Tuning an antibody Fv against an NlpC/P60 domain-containing protein

The target was an NlpC/P60 domain-containing protein from Alphaproteobacteria.

Target sequence: MTGRCCLSEEDCMSSINTHVLTLAEGWIGTPYRHQASTKGVGCDCLGLVRGIWRELYGQEPEVTPAYAPDWAERSGEDRLIEAAGRHFTLIDSLGEALPGDLLVFRFRAHYAAKHLGLLAADQHFIHAYEQAAVVRSALVPAWQRRVAGVYRFPEK

Starting Fv, with heavy (H:) and light (L:) chains each numbered sequentially: VH: QVQLVQSGAEVKKPGSSVKVSCKASGYTFTNDYANWVRQAPGQGLEWMGWITPDSGITYYNPKFKGRVTITADKSTSTAYMELSSLRSEDTAVYYCARGDTDRFSDYWGQGTTVTVSS VL: DIVMTQSPDSLAVSLGERATINCRSSQSLLQDNGINALEWYQQKPGQPPKLLIYKASNRASGVPDRFSGSGSGTDFTLTISSLQAEDVAVYYCFHDKSSPTTFGGGTKVEIK

Predicted structure:
């Protein structure tokens, strides 16, 4: 009875992305705190994604070392892009992104990516904003052009 | 000395495809993004899509989604726009243009005239 | 989609006089950071467009002082303070507030 609904490709894709988005919405209002990852208490942009991952899969994808605010930029390598490639499925075009997909941003074209967010409905995204909290922001063209990668959470 | 040099004019039959090239020089190609904008004879400007050459991420005007493909070759600093299933209303001048964080398109190619006729 | 409406469709202005071109957007172009996502382009016959104004009021490099942009939200103006012969062109407003980004229909400026 239930196997056909659970086995359809649309249901499986809809389930993981819908689940991610529901979890991300639950983090809205969490205060910004460097290196934190505790819903309602504090997180940074990476901590938001780590928290969602824990809620989905029961454990974090990698051990996260203590880091300075500029850690992603020090090596000249794209550490966020590299980590996303290890754990997520790459999506080739922003136009093919779905709510619940991970957005990786680069603020300076020559430099490593240093911000993360989750795509939401109505061209918005959910992210930990440093001077505030986890918020929903409009994904305006200025943000869109800073997207350095689009990734999908893996099926369970 | 920023320059965007486009491929030459093309005459095409309905139902075929066209691929226009845009060679960039005078700046680091992967630092900025490239737009494609067209202009039908006697008409205004119409945005088709953009690409960030560093990441390969694209975004298309829904009007052209399914018919337009924008690509970039970092090794030659060249962007490409391919439009398929051509119709007579696709007759236009096609422009590539460079944008950055502040400006949508501050340098433009010379334009490529594509004529679609039977 | 944000609709960009220019007025007038064309205007004729005597050399040395002021030309004023209006652009209205169907939605506010003011971004969360306080910047209006509005640009002005000039296109002369047989030439590609040229950026004149970005962020509603900033002149692009090499653009003469007689060009100025003003306005905020949904109503914007391009002013040419003293029209010169080389200013005969079509002028387009453009928004970068949301996707798809769109141009206005254009305003043709001629010498009276």
């Amino acid at each position: 009875m239930t196997g056909r609904c659970c086995l359809s490709e649309e249901d499986c894709m809809s389930s993981i992305n819908t689940h991610v988005l529901t979890l991300a919405e639950g983090w809205i209002g969490t205060p910004y705190r460097h290196q934190a990852s505790t819903k309602g208490v504090g997180c940074d942009c990476l901590g938001l994604v780590r928290g969602i991952w824990r809620e989905l899969y029961g454990q974090e994808p990698e051990v996260t070392p203590a880091y300075a605010p500029d850690w992603a930029e020090r090596s000249g390598e794209d550490r966020l892009i590299e980590a996303a490639g290890r754990h997520f499925t790459l999506i080739d075009s922003l136009g093919e992104a779905l709510p619940g997909d991970l957005l990786v941003f680069r603020f300076r074209a020559h430099y490593a990516a240093k911000h993360l967010g989750l795509l939401a409905a109505d061209q918005h995204f959910i992210h930990a904003y440093e001077q505030a909290a986890v918020v929903r922001s409009a994904l305006v063209p200025a943000w869109q052009r800073r997207v350095a990668g689009v990734y999908r959470f893996p099926e369970k | 000395q920023v320059q965007l040099v486009q491929s030459g004019a093309e005459v095409k039959k309905p139902g075929s495809s066209v691929k226009v090239s845009c060679k960039a020089s005078g700046y680091t190609f992967t630092n900025d993004y490239a737009n494609w904008v067209r202009q039908a004879p006697g008409q205004g400007l119409e945005w088709m899509g953009w690409i960030t050459p560093d990441s390969g991420i694209t975004y298309y005007n829904p009007k052209f989604k399914g018919r337009v493909t924008i690509t970039a070759d970092k090794s030659t600093s060249t962007a490409y726009m391919e439009l398929s299933s051509l119709r007579s209303e696709d007759t236009a001048v096609y422009y590539c243009a460079r944008g950055d964080t502040d400006r949508f398109s501050d340098y433009w190619g010379q334009g490529t005239t594509v004529t679609v006729s039977s | 989609d944000i609709v960009m409406t220019q007025s007038p469709d064309s205007l004729a202005v005597s050399l040395g006089e002021r030309a004023t071109i209006n652009c209205r957007s169907s939605q506010s172009l003011l971004q969360d950071n306080g910047i209006n996502a509005l640009e002005w382009y000039q296109q002369k016959p047989g030439q590609p467009p040229k950026l004149l104004i970005y962020k509603a009021s900033n002149r692009a490099s090499g653009v003469p002082d007689r060009f100025s942009g003003s306005g905020s939200g949904t109503d914007f103006t391009l002013t040419i303070s003293s029209l010169q012969a080389e200013d005969v062109a079509v002028y387009y407003c453009f928004h970068d507030k949301s996707s798809p980004t769109t141009f206005g229909g254009g305003t043709k400026v001629e010498i009276k």

All structures and outcomes here come from computation, and none was measured.

The first mutant changed H:Thr52 to Asn, which was predicted to improve binding. The threonine had only grazed the target's Arg145 and Val147, whereas asparagine formed a hydrogen bond to the Arg145 backbone. Its amide reaches farther than a threonine hydroxyl, which probably helped. H:Trp50 also settled against target Leu94, and H:Thr101 bonded to target Arg146. This became the best design so far.

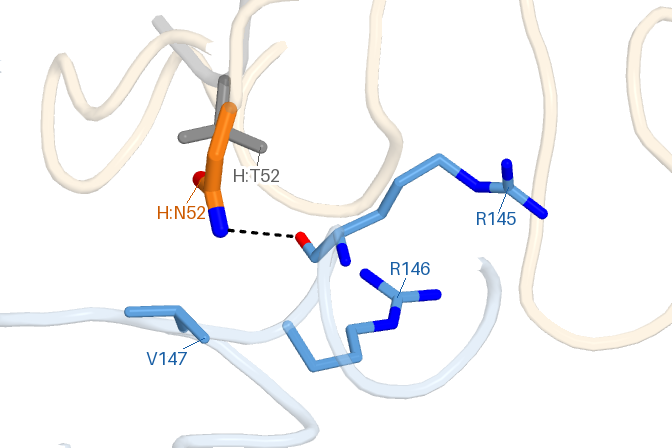
H:Thr52 to Asn beside target Arg145, Arg146 and Val147, with the old side chain gray, the new one orange and the target blue. The close-ups each come from a single predicted structure, whose polar contacts are dashed; a bond that most other predictions lack is treated as absent in the text.

With H:Phe104 changed to Leu, the binder was expected to bind about the same. Phenylalanine had brushed target Arg145, and leucine made no lasting contact. Nearby, the H:Asp100 and H:Thr101 backbones gained hydrogen bonds to Arg145, while the bonds gained earlier by H:Asn52 and H:Thr101 disappeared. These shifts may have cancelled out, and the change was not kept.

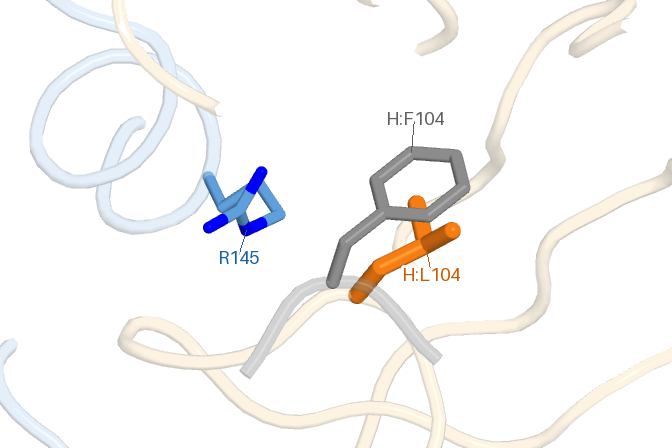
H:Phe104 to Leu, with target Arg145.

Changing H:Ser55 to Asn weakened predicted binding to the target. Serine had rested on target Ala148 and hydrogen-bonded to the Val147 backbone. Asparagine kept only the packing, and H:Asn52 and H:Thr101 lost their bonds to target Arg145 and Arg146. A small hydroxyl seemed to fit this spot better than a longer amide, so serine stayed.

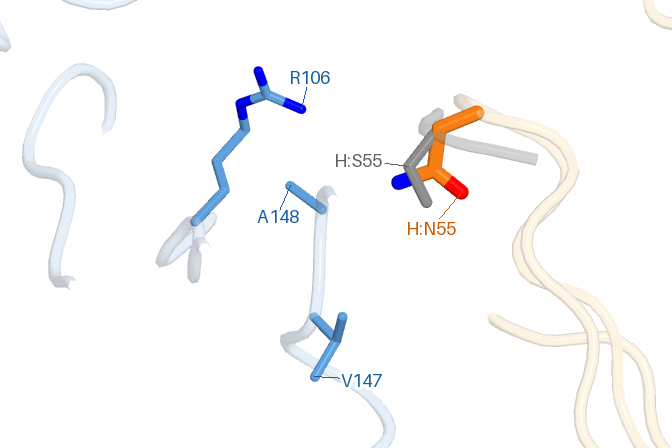
H:Ser55 to Asn, with target Arg106, Val147 and Ala148.

The next mutant changed H:Tyr33 to Arg and H:Thr101 to Val, and together they improved modelled binding. Like tyrosine, arginine lay against target Arg145, but its hydrogen bond went to that residue's backbone. Valine, similar to threonine in shape but nonpolar, traded the hydrogen bond to target Arg146 for packing. Its backbone and that of H:Asp100 also bonded to Arg145, while H:Asn52 now bonded to the target Val147 backbone instead. Neither change was tested alone, so the credit belongs to the pair. Both were carried into the new best design so far.

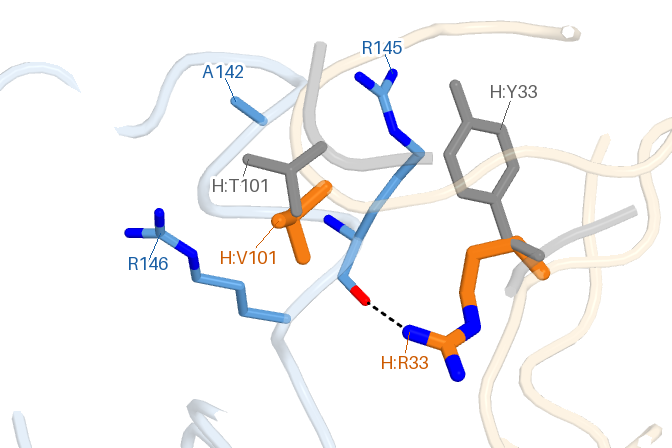
H:Tyr33 to Arg and H:Thr101 to Val, with target Ala142, Arg145 and Arg146.

With H:Asp54 changed to Lys and H:Ser55 to Asn, the binder was predicted to bind far worse. Aspartate had formed a salt bridge with target Arg106, and lysine put a positive charge beside that arginine instead. Both new residues found hydrogen bonds to the target backbone, at Ala109 and Ala148 respectively, but H:Asn52 lost Val147, and H:Ile57 and H:Thr58 lost target Asp92. Charge repulsion was a likely contributor, although H:Asn55 had already been unfavorable by itself. Both changes were dropped.

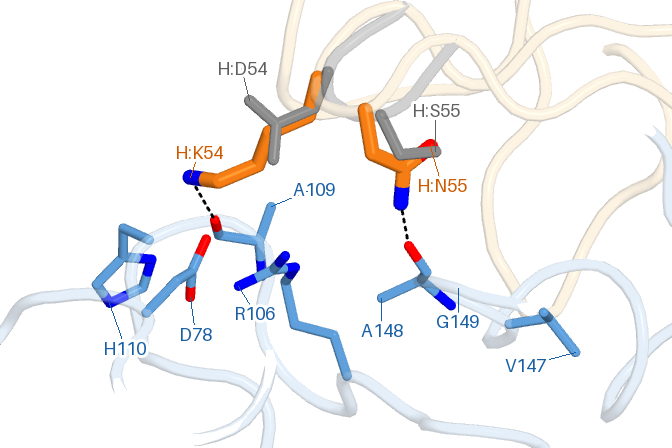
H:Asp54 to Lys and H:Ser55 to Asn, with target residues including Arg106, Ala109 and Ala148.

Changing H:Val101 to Ile along with L:Lys97 to Leu greatly weakened computed binding to the target. Isoleucine still leaned on target Arg146 but lacked valine's backbone hydrogen bond to Arg145, perhaps because its extra carbon nudged the loop. At L:97, both residues made only glancing contact with target Val140 and Pro141. This mutant alone could not apportion the loss, and it was set aside.

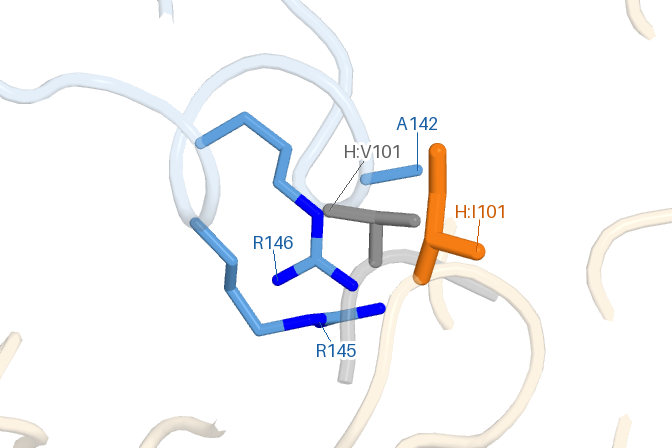
H:Val101 to Ile, with target Ala142, Arg145 and Arg146.

Changing H:Gly56 to Leu had essentially no predicted effect on binding. Both residues only skimmed target Asp92, so the added hydrophobic bulk apparently had nothing to fill. A new hydrogen bond from H:Asn31 to target His110 brought no clear benefit, and glycine was retained.

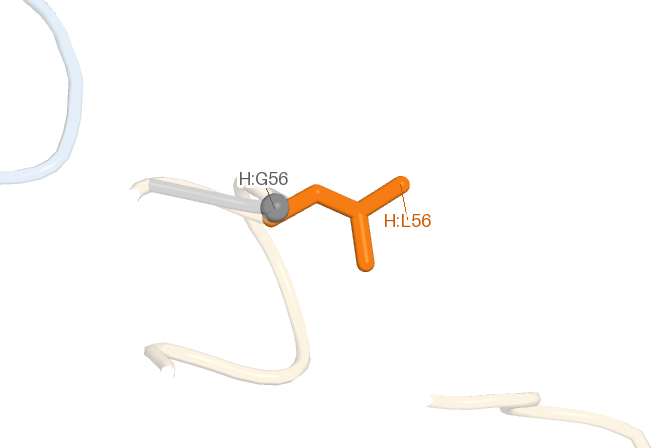
H:Gly56 to Leu, with no target residue near enough to be drawn.

With H:Asn52 changed to Tyr, the binder was expected to bind much worse. Tyrosine gave up the hydrogen bond to the target Val147 backbone, bonding to Arg106 and lying against Ala148 instead. Its neighbors rearranged: H:Arg33 took up the Val147 bond, H:Ser55 swapped packing on Ala148 for a hydrogen bond, and H:Ile57 left target Asp92. The ring was probably too large to let the loop sit as before, so asparagine stayed.

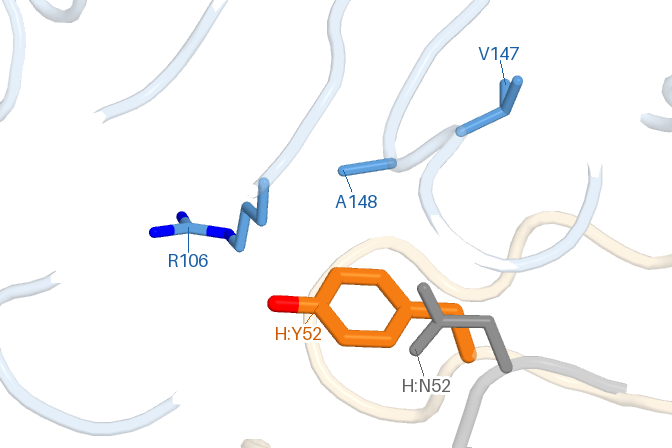
H:Asn52 to Tyr, with target Arg106, Val147 and Ala148.

Changing L:Lys97 to Leu on its own weakened modelled binding to the target. Either side chain scarcely reached target Val140 and Pro141, so the contacts do not explain the loss. The drop was smaller than when H:Ile101 accompanied it, suggesting that the isoleucine had carried a cost too. Lysine was kept.

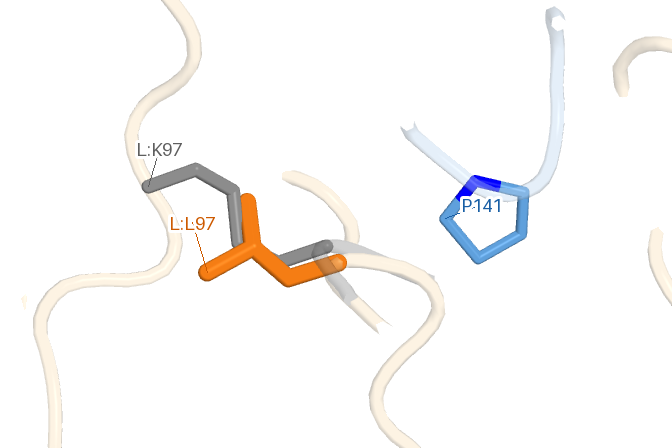
L:Lys97 to Leu, with target Pro141.

Changing L:Asp96 to Trp was predicted to weaken binding severely. Aspartate had sat against target Pro141 and formed a salt bridge with Arg145. The mutant could not be placed on the target with confidence, so its contacts are unknown. Removing the negative charge and inserting a bulky ring could each have contributed, and the change was discarded.

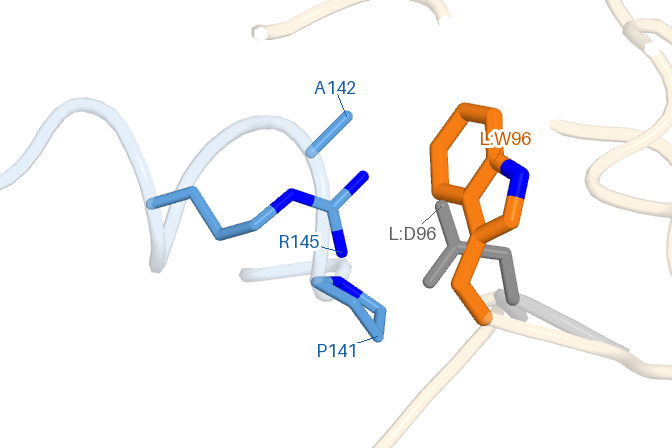
L:Asp96 to Trp, laid onto the earlier design's pose, with target Pro141, Ala142 and Arg145.

With H:Asp32 changed to Tyr, the binder was expected to bind the target better. Aspartate had made no stable contact, whereas tyrosine packed against target Arg108. Aromatic rings suit the flat, charged tip of arginine, and this one may have helped hold it for other partners: H:Asp100 gained a salt bridge to it, and the H:Asn31 backbone a hydrogen bond. H:Val101 also reached target Phe107. This mutant became the best design so far.

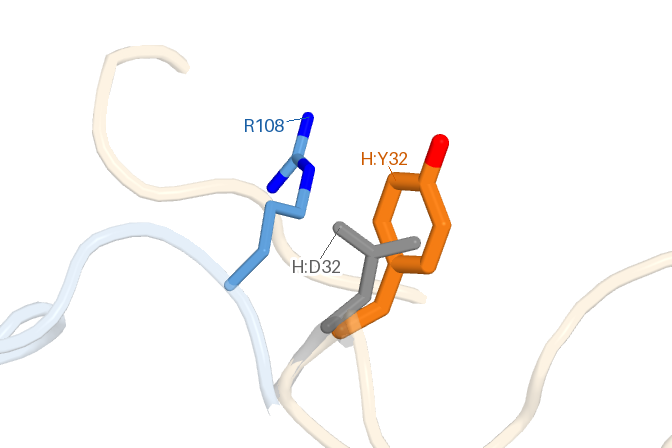
H:Asp32 to Tyr, with target Arg108.

Changing H:Arg33 to His and L:Asp96 to His sharply weakened predicted binding to the target. H:His33 preserved the packing and backbone hydrogen bond at target Arg145. L:His96 still touched target Pro141 but lost the salt bridge to Arg145, and H:Asn31 came away from target Arg108 and Ala109. The missing acid was a plausible cause, though the two changes were not separated. Neither was kept.

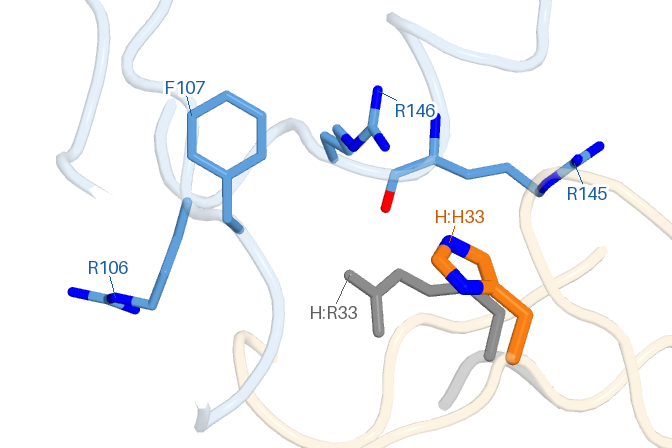
H:Arg33 to His, with target Arg106, Phe107, Arg145 and Arg146.

Changing L:Lys97 to Gly had no appreciable effect on computed binding. Glycine, like lysine, sat at the fringe of target Val140 and Pro141. Since the whole side chain could go, the earlier loss with leucine probably reflected something about leucine rather than a need for positive charge. The best design so far kept its lysine.

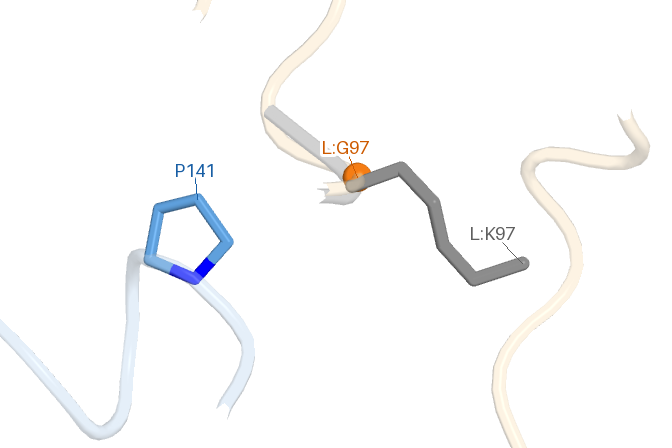
L:Lys97 to Gly, with target Pro141.

With H:Asn52 and L:Asp96 both changed to Ser, the binder was predicted to bind far worse. H:Ser52, perhaps too short, lost the hydrogen bond to the target Val147 backbone. L:Ser96 kept contact with target Pro141 but could not form the Arg145 salt bridge, and H:Trp50 also slipped off Arg145. New packing by H:Ile57 on target Ser93 and Val150 did not compensate. Either change could have driven the loss, and both were dropped.

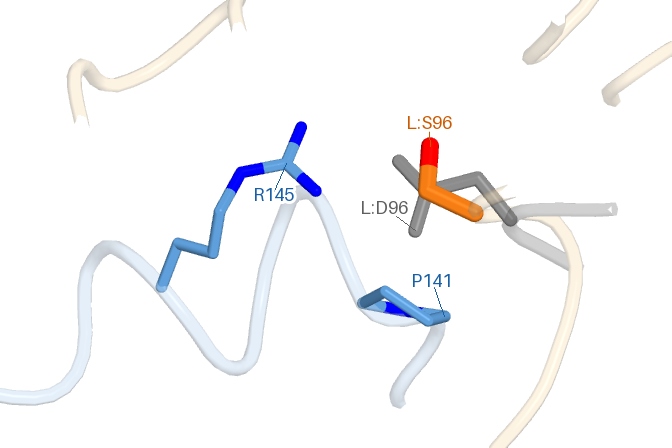
L:Asp96 to Ser, with target Pro141 and Arg145.

Changing H:Asp100 to Thr and L:Ser99 to Pro greatly weakened modelled binding to the target. Threonine kept the backbone hydrogen bond to target Arg145 but not the salt bridge to Arg108, and H:Asn31 and H:Tyr32 lost Arg108 as well. Proline packed against target Gln123, Pro141 and Gln144 but gave up serine's hydrogen bond to Gln144. Extra packing apparently could not replace these polar links, although each change's share is unknown. Neither was carried forward.

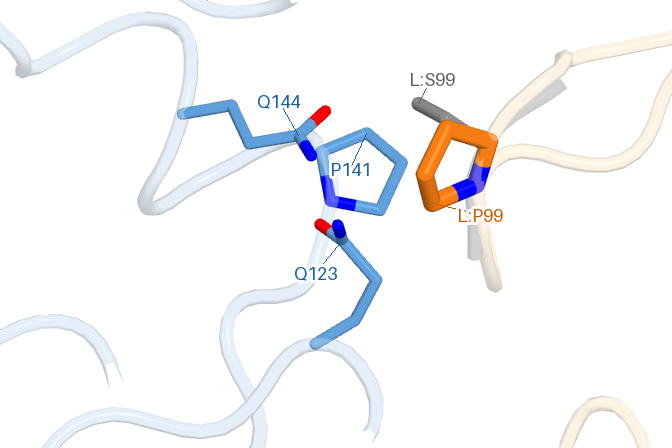
L:Ser99 to Pro, with target Gln123, Pro141 and Gln144.

The best design overall combined H:Asp32 to Tyr, H:Tyr33 to Arg, H:Thr52 to Asn and H:Thr101 to Val. It was predicted to bind far better than the starting design, with a confidently modelled interface.

Final Fv: VH: QVQLVQSGAEVKKPGSSVKVSCKASGYTFTNYRANWVRQAPGQGLEWMGWINPDSGITYYNPKFKGRVTITADKSTSTAYMELSSLRSEDTAVYYCARGDVDRFSDYWGQGTTVTVSS VL: DIVMTQSPDSLAVSLGERATINCRSSQSLLQDNGINALEWYQQKPGQPPKLLIYKASNRASGVPDRFSGSGSGTDFTLTISSLQAEDVAVYYCFHDKSSPTTFGGGTKVEIK

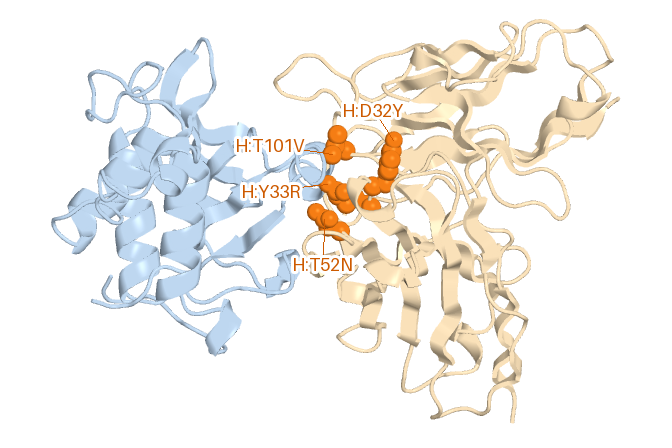
The final complex, with the target pale blue, the binder pale orange and side chains that differ from the start as orange spheres.

The predictions favor a binder that attends to the target's arginines. Arg145 was central, paired with the acid L:Asp96 and flanked by H:Arg33 and H:Trp50, while small, nonpolar H:Val101 covered target Arg146 and Phe107. Target Arg106 was matched by the acid H:Asp54, and Arg108 by the acid H:Asp100 and the aromatic H:Tyr32. Along the target's Val147 and Ala148, compact polar residues were favored, with an amide at H:52 and a hydroxyl at H:55. H:Ile57, H:Thr58 and H:Tyr59 met the target from Asp92 to Gly95, and L:Ser99 bonded to target Gln144.

The predictions argue against removing those acids: every mutant lacking one fared far worse, although most carried a second change. They also disfavor larger side chains at H:52 and H:55, leucine at L:97 and probably isoleucine at H:101. The changes tried at the peripheral H:56 and H:104 offered no predicted gain.